# Mutations in a nanobody designed against a DNA-binding protein

The target is a DNA-binding protein, or possibly one domain of it: MAVTNDELREEFSELGVQILDEVGDLKDKLDQKHHVWKRAEKVAEHFDVSLGSVKSWKRQGLITGYKHDKIVIYDITAIERELFQVTK

The starting nanobody, numbered sequentially along its chain: QVQLQESGGGLVQAGGSLRLSCVASGRTLSDGINVWFRQAPGKERKFVAAINDEEPTIAESVKGRFTISRDNAKNTVHLQMNSLKPEDTAVYYCHSGNLDTKEHYWGKGTQVTVSS

A model of the two together, with the target as the first chain:
């Protein structure tokens, strides 16, 4: 039977947690497959661009902001992969 | 088959200028976003400049010195690099992406070396 996209996400999330539990202190080194969530200012620092550039990217639909509580956050991992295809 | 070919790299004195070109075949550059990246020895690949149908984006570390442009008739993207510094030494890569089709292509890179 084919595995659904939701089931795949759950399996990868559980695997990610399991890997971090097994090694404990290597979480940051393993999170290339995990999302990195940051506010627009940190996105700008990461890409060496102005805050205005990040806001322009959002306005153009090039990146997606997600509302979490009272702030907007961005998935840097997705931006690197989907906008610029920056892989290891 | 899609190919990107960079040219215009070389050795230049600090304070000098170079103009990089990226010519595409097999796809139309104006259908998407075109990006220049650079990678210095032992460093991560870093964003330099991007252009689409909107306002271009320039990295803060090179703003005022580098300019990106696109010649749609020649299917070519250019990176004009002025007031070059030794820290600009890197391999410069051309990237072309289409956000609708999720296609991404890289050139082989061109070496830029700035002597002090």
């Amino acid at each position: 039977m084919a595995v659904t996209n939701d089931e795949l996400r759950e399996e990868f999330s559980e695997l990610g947690v399991q890997i971090l539990d097994e090694v404990g202190d290597l979480k940051d080194k393993l999170d290339q497959k995990h999302h990195v969530w940051k506010r627009a200012e940190k996105v700008a620092e990461h890409f060496d661009v102005s805050l205005g550039s990040v806001k322009s990217w959002k306005r153009q639909g090039l990146i997606t902001g997600y509302k979490h509580d009272k702030i907007v956050i961005y998935d840097i991992t997705a931006i690197e992969r989907e906008l610029f295809q920056v892989t290891k | 088959q899609v190919q990107l070919q960079e040219s215009g790299g070389g050795l230049v004195q600090a304070g000098g200028s170079l103009r990089l070109s990226c010519v595409a075949s097999g796809r139309t550059l104006s259908d998407g976003i075109n990006v220049w990246f650079r990678q210095a020895p032992g460093k991560e690949r870093k964003f330099v400049a991007a252009i689409n149908d909107e306002e271009p984006t320039i990295a803060e570390s090179v703003k005022g010195r580098f300019t990106i442009s696109r010649d749609n008739a020649k299917n070519t993207v250019h990176l004009q690099m002025n007031s070059l510094k030794p820290e600009d030494t890197a391999v410069y890569y051309c990237h072309s992406g289409n956000l609708d089709t999720k296609e991404h292509y890289w050139g082989k890179g061109t070496q830029v070396t700035v002597s002090s």

All structures and binding outcomes described here are computed predictions rather than measurements.

## 1. Gly97→Leu

Gly97→Leu, in the binder's CDR3, is predicted to improve binding greatly. Glycine has no stable contact with the target, whereas leucine rests against target Leu83. Binder His104 also gains contact with target Phe84, and binder Trp106 meets and hydrogen-bonds to target Gln85. The new side chain probably buries nonpolar surface and helps seat its neighbours. This variant becomes the working design.

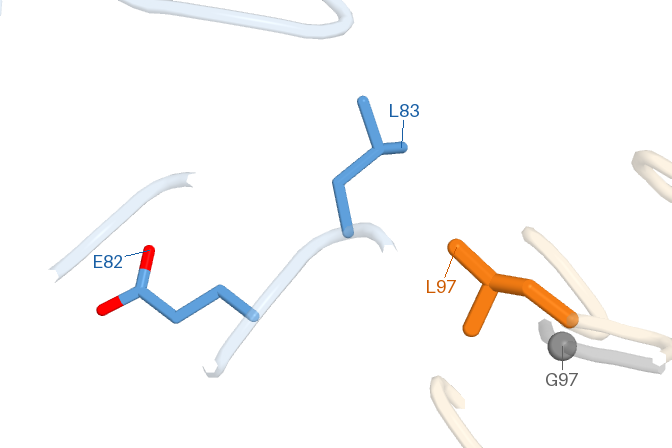
Gly97→Leu near target Glu82 and Leu83, with the old residue in gray, the new one in orange and the target in blue. Throughout, dashed lines are the polar contacts of just the one model drawn; the discussion ignores those that don't recur across predictions.

## 2. Ile33→Phe

In CDR1, Ile33→Phe is predicted to strengthen binding. Isoleucine reaches only target Leu62, while phenylalanine spans Leu62, Leu83 and Phe84, suggesting that a broad ring covers this hydrophobic patch more completely. Elsewhere, binder Trp106 shifts its packing from target Gln85 to Val86, and binder His104 loses contact with target Phe84. The mutation is kept.

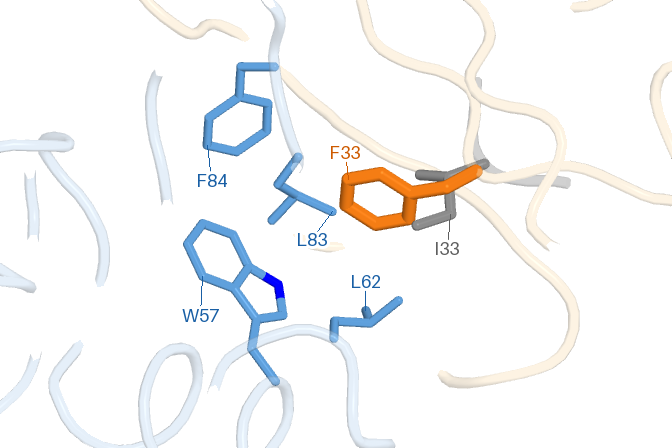
Ile33→Phe with target Trp57, Leu62, Leu83 and Phe84.

## 3. Thr57→Ser

The CDR2 mutation Thr57→Ser leaves predicted binding about the same. Serine preserves the packing and hydrogen bond with target Trp57 and adds a bond to target Ser53, but loses threonine's contact with target Val49. The polar gain may offset the missing methyl group. The working design keeps Thr57.

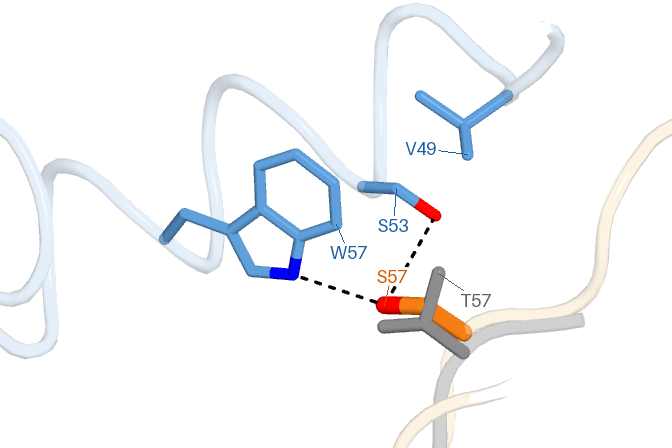
Thr57→Ser beside target Val49, Ser53 and Trp57.

## 4. His95→Tyr

With His95→Tyr in CDR3, the variant underperforms the working design by a wide margin in silico. Tyrosine still lies against target Phe84, and it adds contact with target Gln85 and a hydrogen bond to the Leu83 backbone. However, binder Val35, Phe37 and His104 lose their respective contacts with target Phe84, Val86 and Glu82. The larger ring appears to disturb the surrounding fit, and His95 stays.

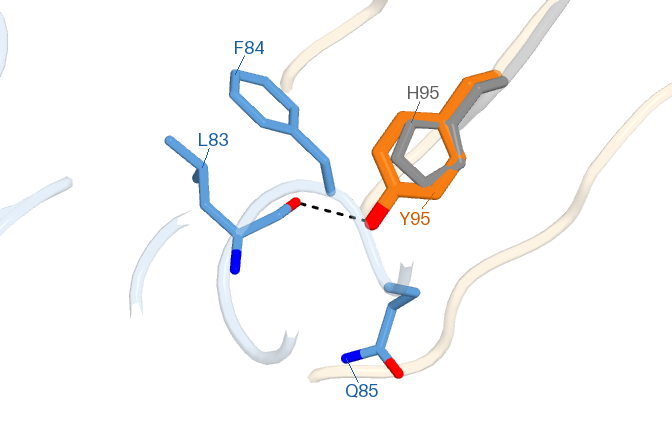
His95→Tyr with target Leu83, Phe84 and Gln85.

## 5. Leu99→Met

Leu99→Met, in CDR3, has no clear effect on predicted binding. Both side chains lean on target Leu62, and binder Trp106 regains packing with target Gln85. Two nonpolar residues of similar size seem to serve equally well here. Leu99 is retained.

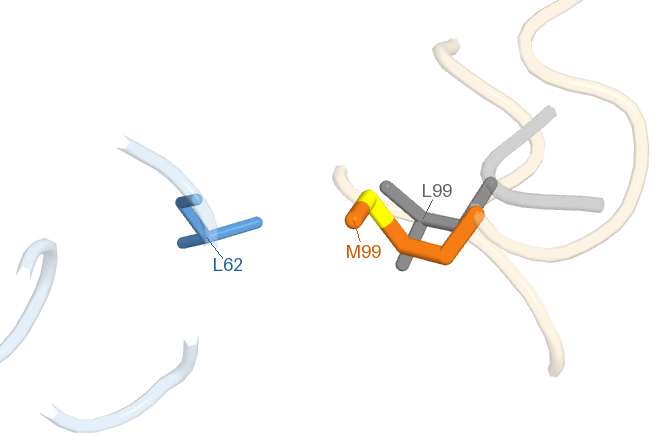
Leu99→Met next to target Leu62.

## 6. Val35→Asn, Thr57→Glu, Leu99→Ile and His104→Phe

Together, Val35→Asn in CDR1, Thr57→Glu in CDR2, and Leu99→Ile and His104→Phe in CDR3 are predicted to impair binding severely. The variant cannot be placed reliably on the target, so only the former contacts offer clues. Asparagine puts an amide where valine met target Phe84, glutamate brings a charge to the site beside target Val49 and Trp57, and isoleucine reshapes the side chain facing target Leu62. A phenylalanine side chain cannot replace histidine's hydrogen bond to the target's Glu82 backbone. Any of these may contribute, and none is adopted.

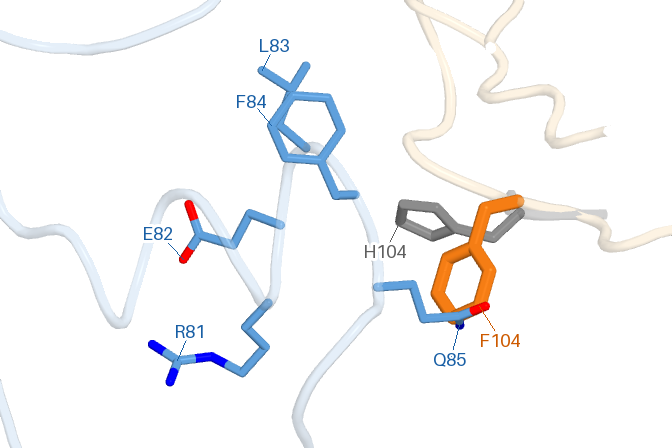
His104→Phe, laid onto the earlier design's pose, with target Arg81, Glu82, Leu83, Phe84 and Gln85.

## 7. Thr28→Ser, Val35→Thr, Glu55→Gly and Thr57→Tyr

A variant combining Thr28→Ser and Val35→Thr in CDR1 with Glu55→Gly and Thr57→Tyr in CDR2 outperforms the working design in silico. Binder Tyr57 stays against target Trp57, exchanges contact with target Val49 for Ser53, and hydrogen-bonds to target Gln60 instead of Trp57. Binder Phe33 now also reaches target Trp57, and binder His104 returns to target Phe84.

Thr35 touches target Phe84 as the similarly shaped valine did, and binder position 28 has no persistent contact before or after. Gly55 gives up a hydrogen bond to target Ser56 and a salt bridge with target Arg59. The added aromatic packing may outweigh those losses, but no single mutation can be credited. All four are carried forward.

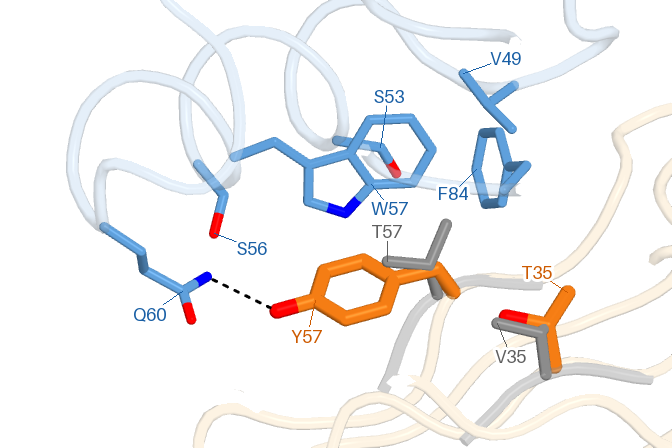
Thr57→Tyr and Val35→Thr with target Val49, Ser53, Ser56, Trp57, Gln60 and Phe84.

## 8. Phe33→Gly

Phe33→Gly in CDR1 is predicted to weaken binding sharply. It removes the ring that touches target Trp57, Leu62, Leu83 and Phe84, and no dependable model of the complex emerges. Lost hydrophobic packing is the likely cause, perhaps compounded by a more flexible backbone. Phe33 remains.

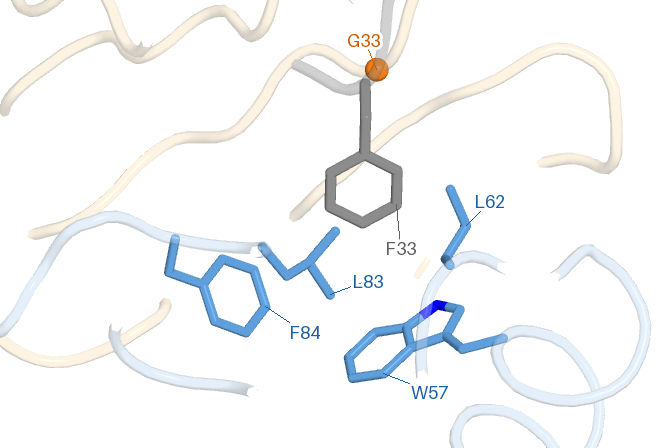
Phe33→Gly, superimposed on the earlier design's pose, with target Trp57, Leu62, Leu83 and Phe84.

## 9. Asn52→Tyr

Predicted binding is essentially unchanged by Asn52→Tyr in CDR2. Asparagine's hydrogen bond to target Gln60 gives way to ring packing against Gln60 and Leu62, while binder Glu54 and Tyr57 pick up hydrogen bonds to the target. These additions may only compensate for the lost bond. The working design keeps Asn52.

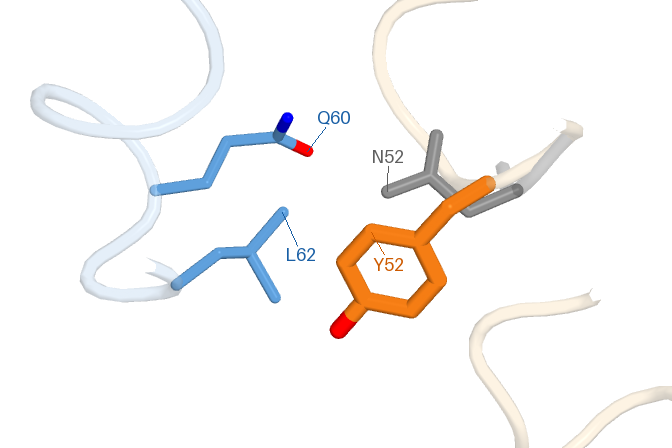
Asn52→Tyr beside target Gln60 and Leu62.

## 10. Phe33→Val

The CDR1 mutation Phe33→Val is predicted to diminish binding markedly. Valine holds on to target Leu62 but falls short of Trp57, Leu83 and Phe84. As with the original isoleucine, nonpolar character seems insufficient without the reach of a ring. The mutation is dropped.

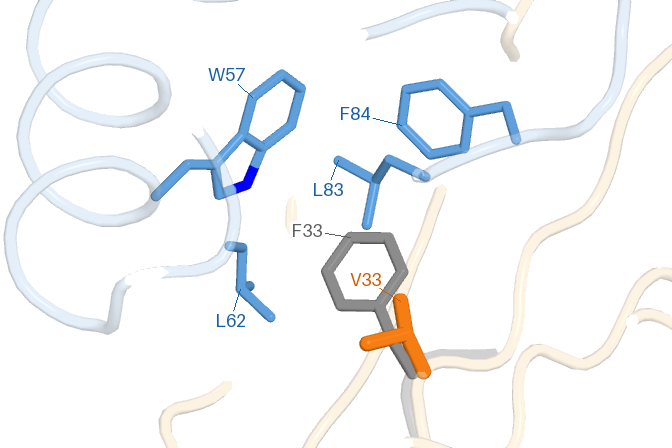
Phe33→Val with target Trp57, Leu62, Leu83 and Phe84.

## 11. Phe33→Tyr, Tyr57→Phe, His95→Leu and Leu97→Glu

Carrying Phe33→Tyr, Tyr57→Phe, His95→Leu and Leu97→Glu across the three CDRs, this variant underperforms heavily in silico. Its position on the target is uncertain, so new contacts cannot be assigned. The mutations remove the groups that hydrogen-bond to target Gln60 and the Phe84 backbone, add a hydroxyl at the hydrophobic patch, and introduce a charge where leucine met target Leu83. Each is a plausible cost, but their effects cannot be separated. The working design is unchanged.

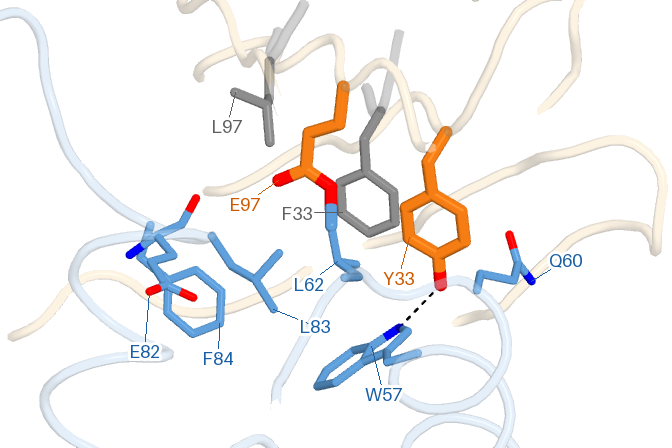
Phe33→Tyr and Leu97→Glu with target Trp57, Gln60, Leu62, Glu82, Leu83 and Phe84.

## 12. Leu97→Gly

Leu97→Gly, which restores the starting CDR3 residue, is predicted to impair binding greatly. The contact with target Leu83 disappears, as does the hydrogen bond from binder Trp106 to target Gln85. This mirrors the first variant and suggests that the mutations adopted since then do not replace the leucine's role. Leu97 is kept.

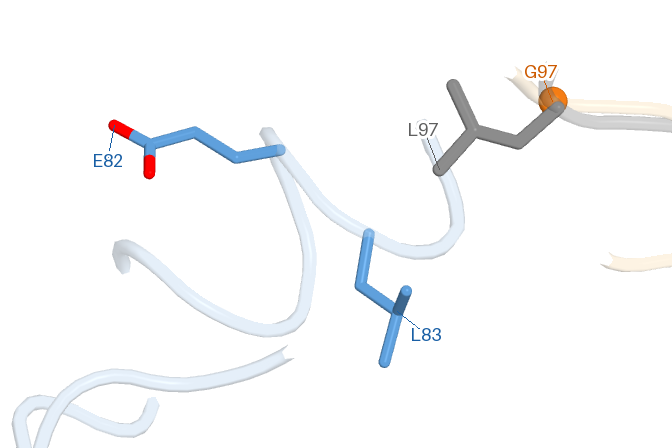
Leu97→Gly near target Glu82 and Leu83.

## 13. Asp53→Gly

The variant with Asp53→Gly in CDR2 roughly matches the working design in silico. Neither residue engages the target consistently, which probably explains why removing the charge matters little. A hydrogen bond appears between binder Tyr57 and target Ser56 without evident benefit. Asp53 stays.

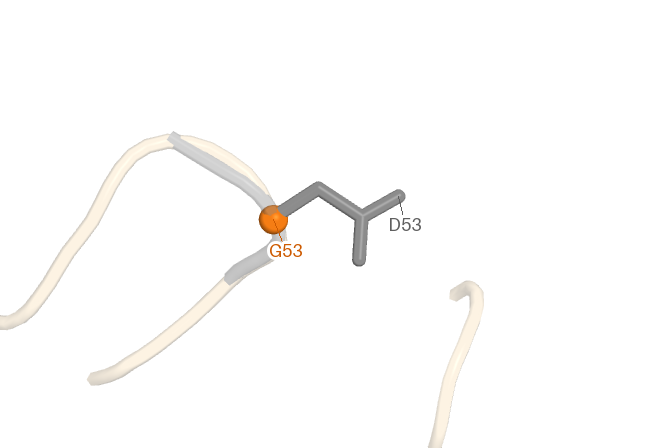
Asp53→Gly, with no target residue close enough to be drawn.

## 14. Ile58→Leu

Ile58→Leu, also in CDR2, makes no appreciable difference to predicted binding. Both isomers only graze target Asp48 and Val49, so moving the branch point presumably alters little of the interface. Ile58 is retained.

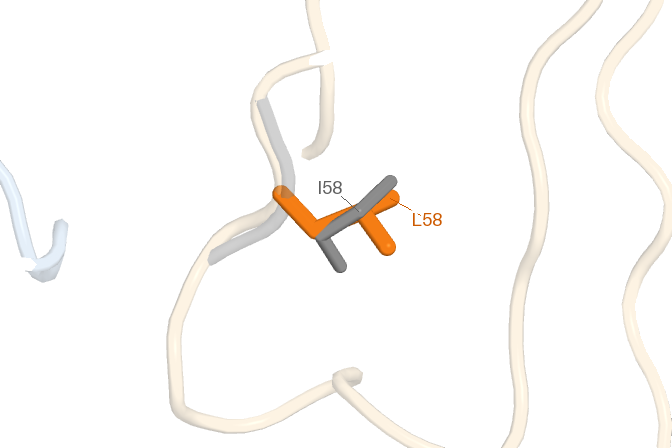
Ile58→Leu, with no target residue within drawing distance.

## 15. Leu99→Met

Applied to the current working design, Leu99→Met in CDR3 again leaves predicted binding level. Methionine takes over leucine's contact with target Leu62. The same result in two backgrounds supports the view that either side chain suits this site. The working design keeps leucine.

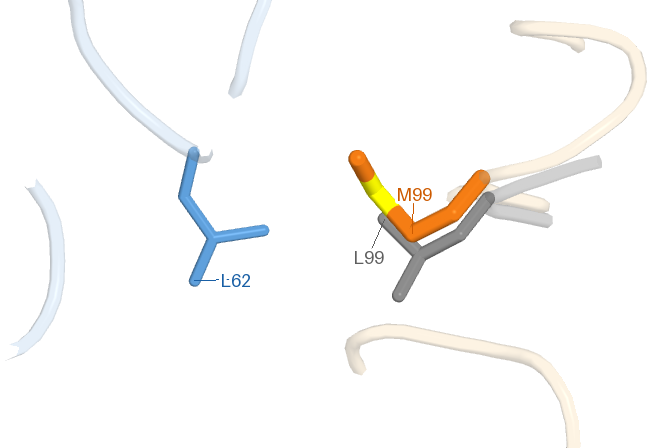
Leu99→Met alongside target Leu62.

## 16. Tyr57→Leu

In CDR2, Tyr57→Leu is predicted to weaken binding substantially. Leucine contacts target Val49, Ser53 and Trp57, but the hydrogen bond to target Gln60 is gone and binder Phe33 no longer meets target Trp57. Threonine, serine and tyrosine all form hydrogen bonds from this position, so this partly polar site may favor a hydroxyl as well as packing. Tyr57 remains.

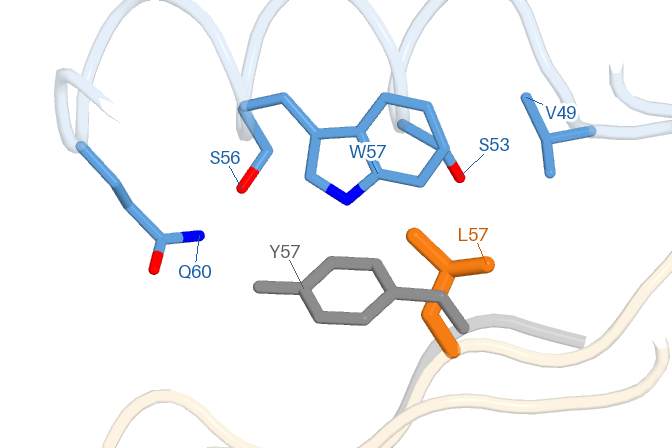
Tyr57→Leu with target Val49, Ser53, Ser56, Trp57 and Gln60.

## 17. Thr35→Arg

Thr35→Arg in CDR1 is predicted to diminish binding strongly. Threonine's contact with target Phe84 is replaced by packing against target Leu83 and a hydrogen bond to its backbone. Meanwhile, binder Phe33, Phe37 and Phe47 lose contact with target Phe84, Val86 and Trp57, respectively. A long, charged side chain probably disrupts an aromatic cluster that accommodates compact valine or threonine. Thr35 is kept.

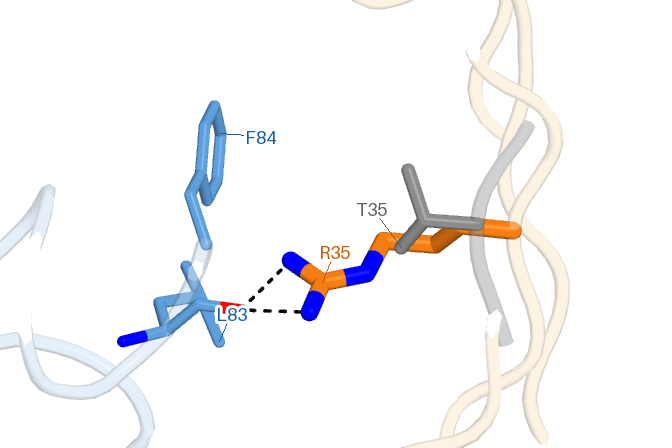
Thr35→Arg beside target Leu83 and Phe84.

## 18. Phe33→Trp, Thr35→Arg, Glu54→Trp and Tyr57→Pro

Combining Phe33→Trp and Thr35→Arg in CDR1 with Glu54→Trp and Tyr57→Pro in CDR2 is predicted to impair binding severely. No reliable bound arrangement is found. Arg35 is already unfavorable alone and could be enough to explain this. The other mutations enlarge the ring at the hydrophobic patch and remove the groups that pair with target Arg59 and Gln60, though their individual effects are unknown. None is carried forward.

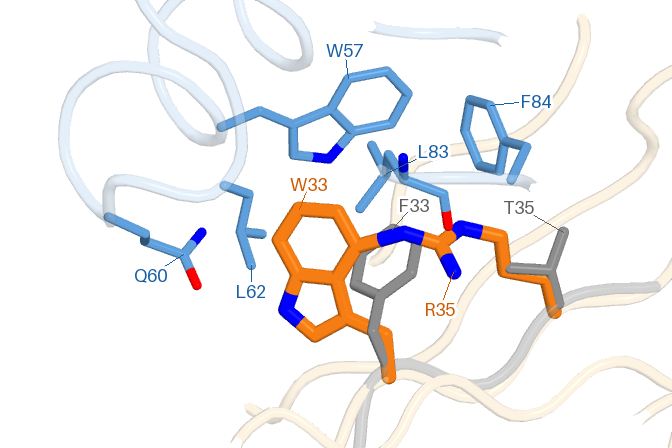
Phe33→Trp and Thr35→Arg, overlaid on the earlier design's pose, with target Trp57, Gln60, Leu62, Leu83 and Phe84.

## 19. Glu54→Gln

Glu54→Gln in CDR2 is predicted to leave binding much as it is. Glutamine maintains the packing against target Gln60 but loses the salt bridge with target Arg59. That charge pair therefore seems to contribute little, perhaps because water competes well for both partners. The working design keeps Glu54.

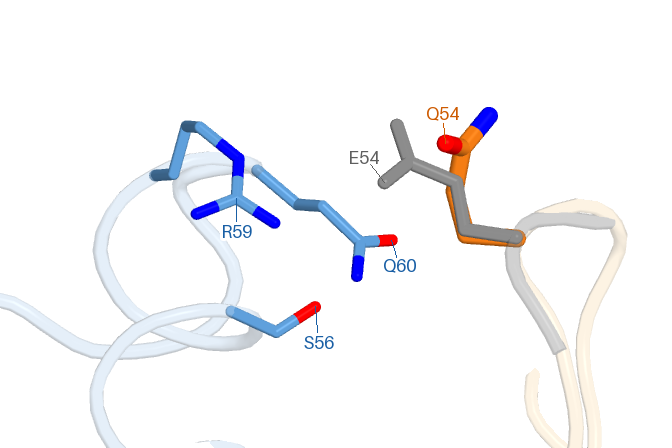
Glu54→Gln with target Ser56, Arg59 and Gln60.

## The final design and what the predictions favor

The best design is variant 7, which differs from the start by Thr28→Ser, Ile33→Phe, Val35→Thr, Glu55→Gly, Thr57→Tyr and Gly97→Leu. Together these mutations are predicted to boost binding greatly, and the interface is modelled with confidence.

Final sequence: QVQLQESGGGLVQAGGSLRLSCVASGRSLSDGFNTWFRQAPGKERKFVAAINDEGPYIAESVKGRFTISRDNAKNTVHLQMNSLKPEDTAVYYCHSLNLDTKEHYWGKGTQVTVSS

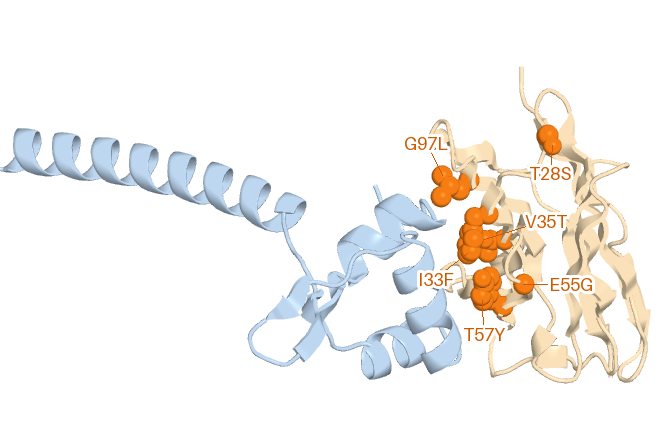
The whole final complex, with the target in pale blue, the binder in pale orange and the side chains that differ from the start as orange spheres.

The predictions chiefly favor close coverage of the target's hydrophobic patch of Trp57, Leu62, Leu83 and Phe84. The clearest preferences in the binder are phenylalanine at 33, spanning the patch, and leucine at 97, against target Leu83. Around target Phe84, they favor compact threonine or valine at binder position 35 and histidine over tyrosine at 95. Binder position 57 appears to need both packing and hydrogen bonding, as tyrosine provides.

In the modelled complex, binder Phe37, Phe47, His104 and Trp106 extend the contact surface, and binder Ala59, Glu60 and Ser61 hold the target loop at Asp48, although none of these is tested by a single mutation. Binder positions 52, 53, 54, 58 and 99 tolerate the single mutations tried, with no predicted gain.

The changes to avoid are shrinking binder residue 33 or 97, putting a purely nonpolar side chain such as leucine at 57, and crowding position 35 or 95. At those last two sites, the predictions favor preserving the neighbouring contacts over adding a hydrogen bond through a bulkier side chain.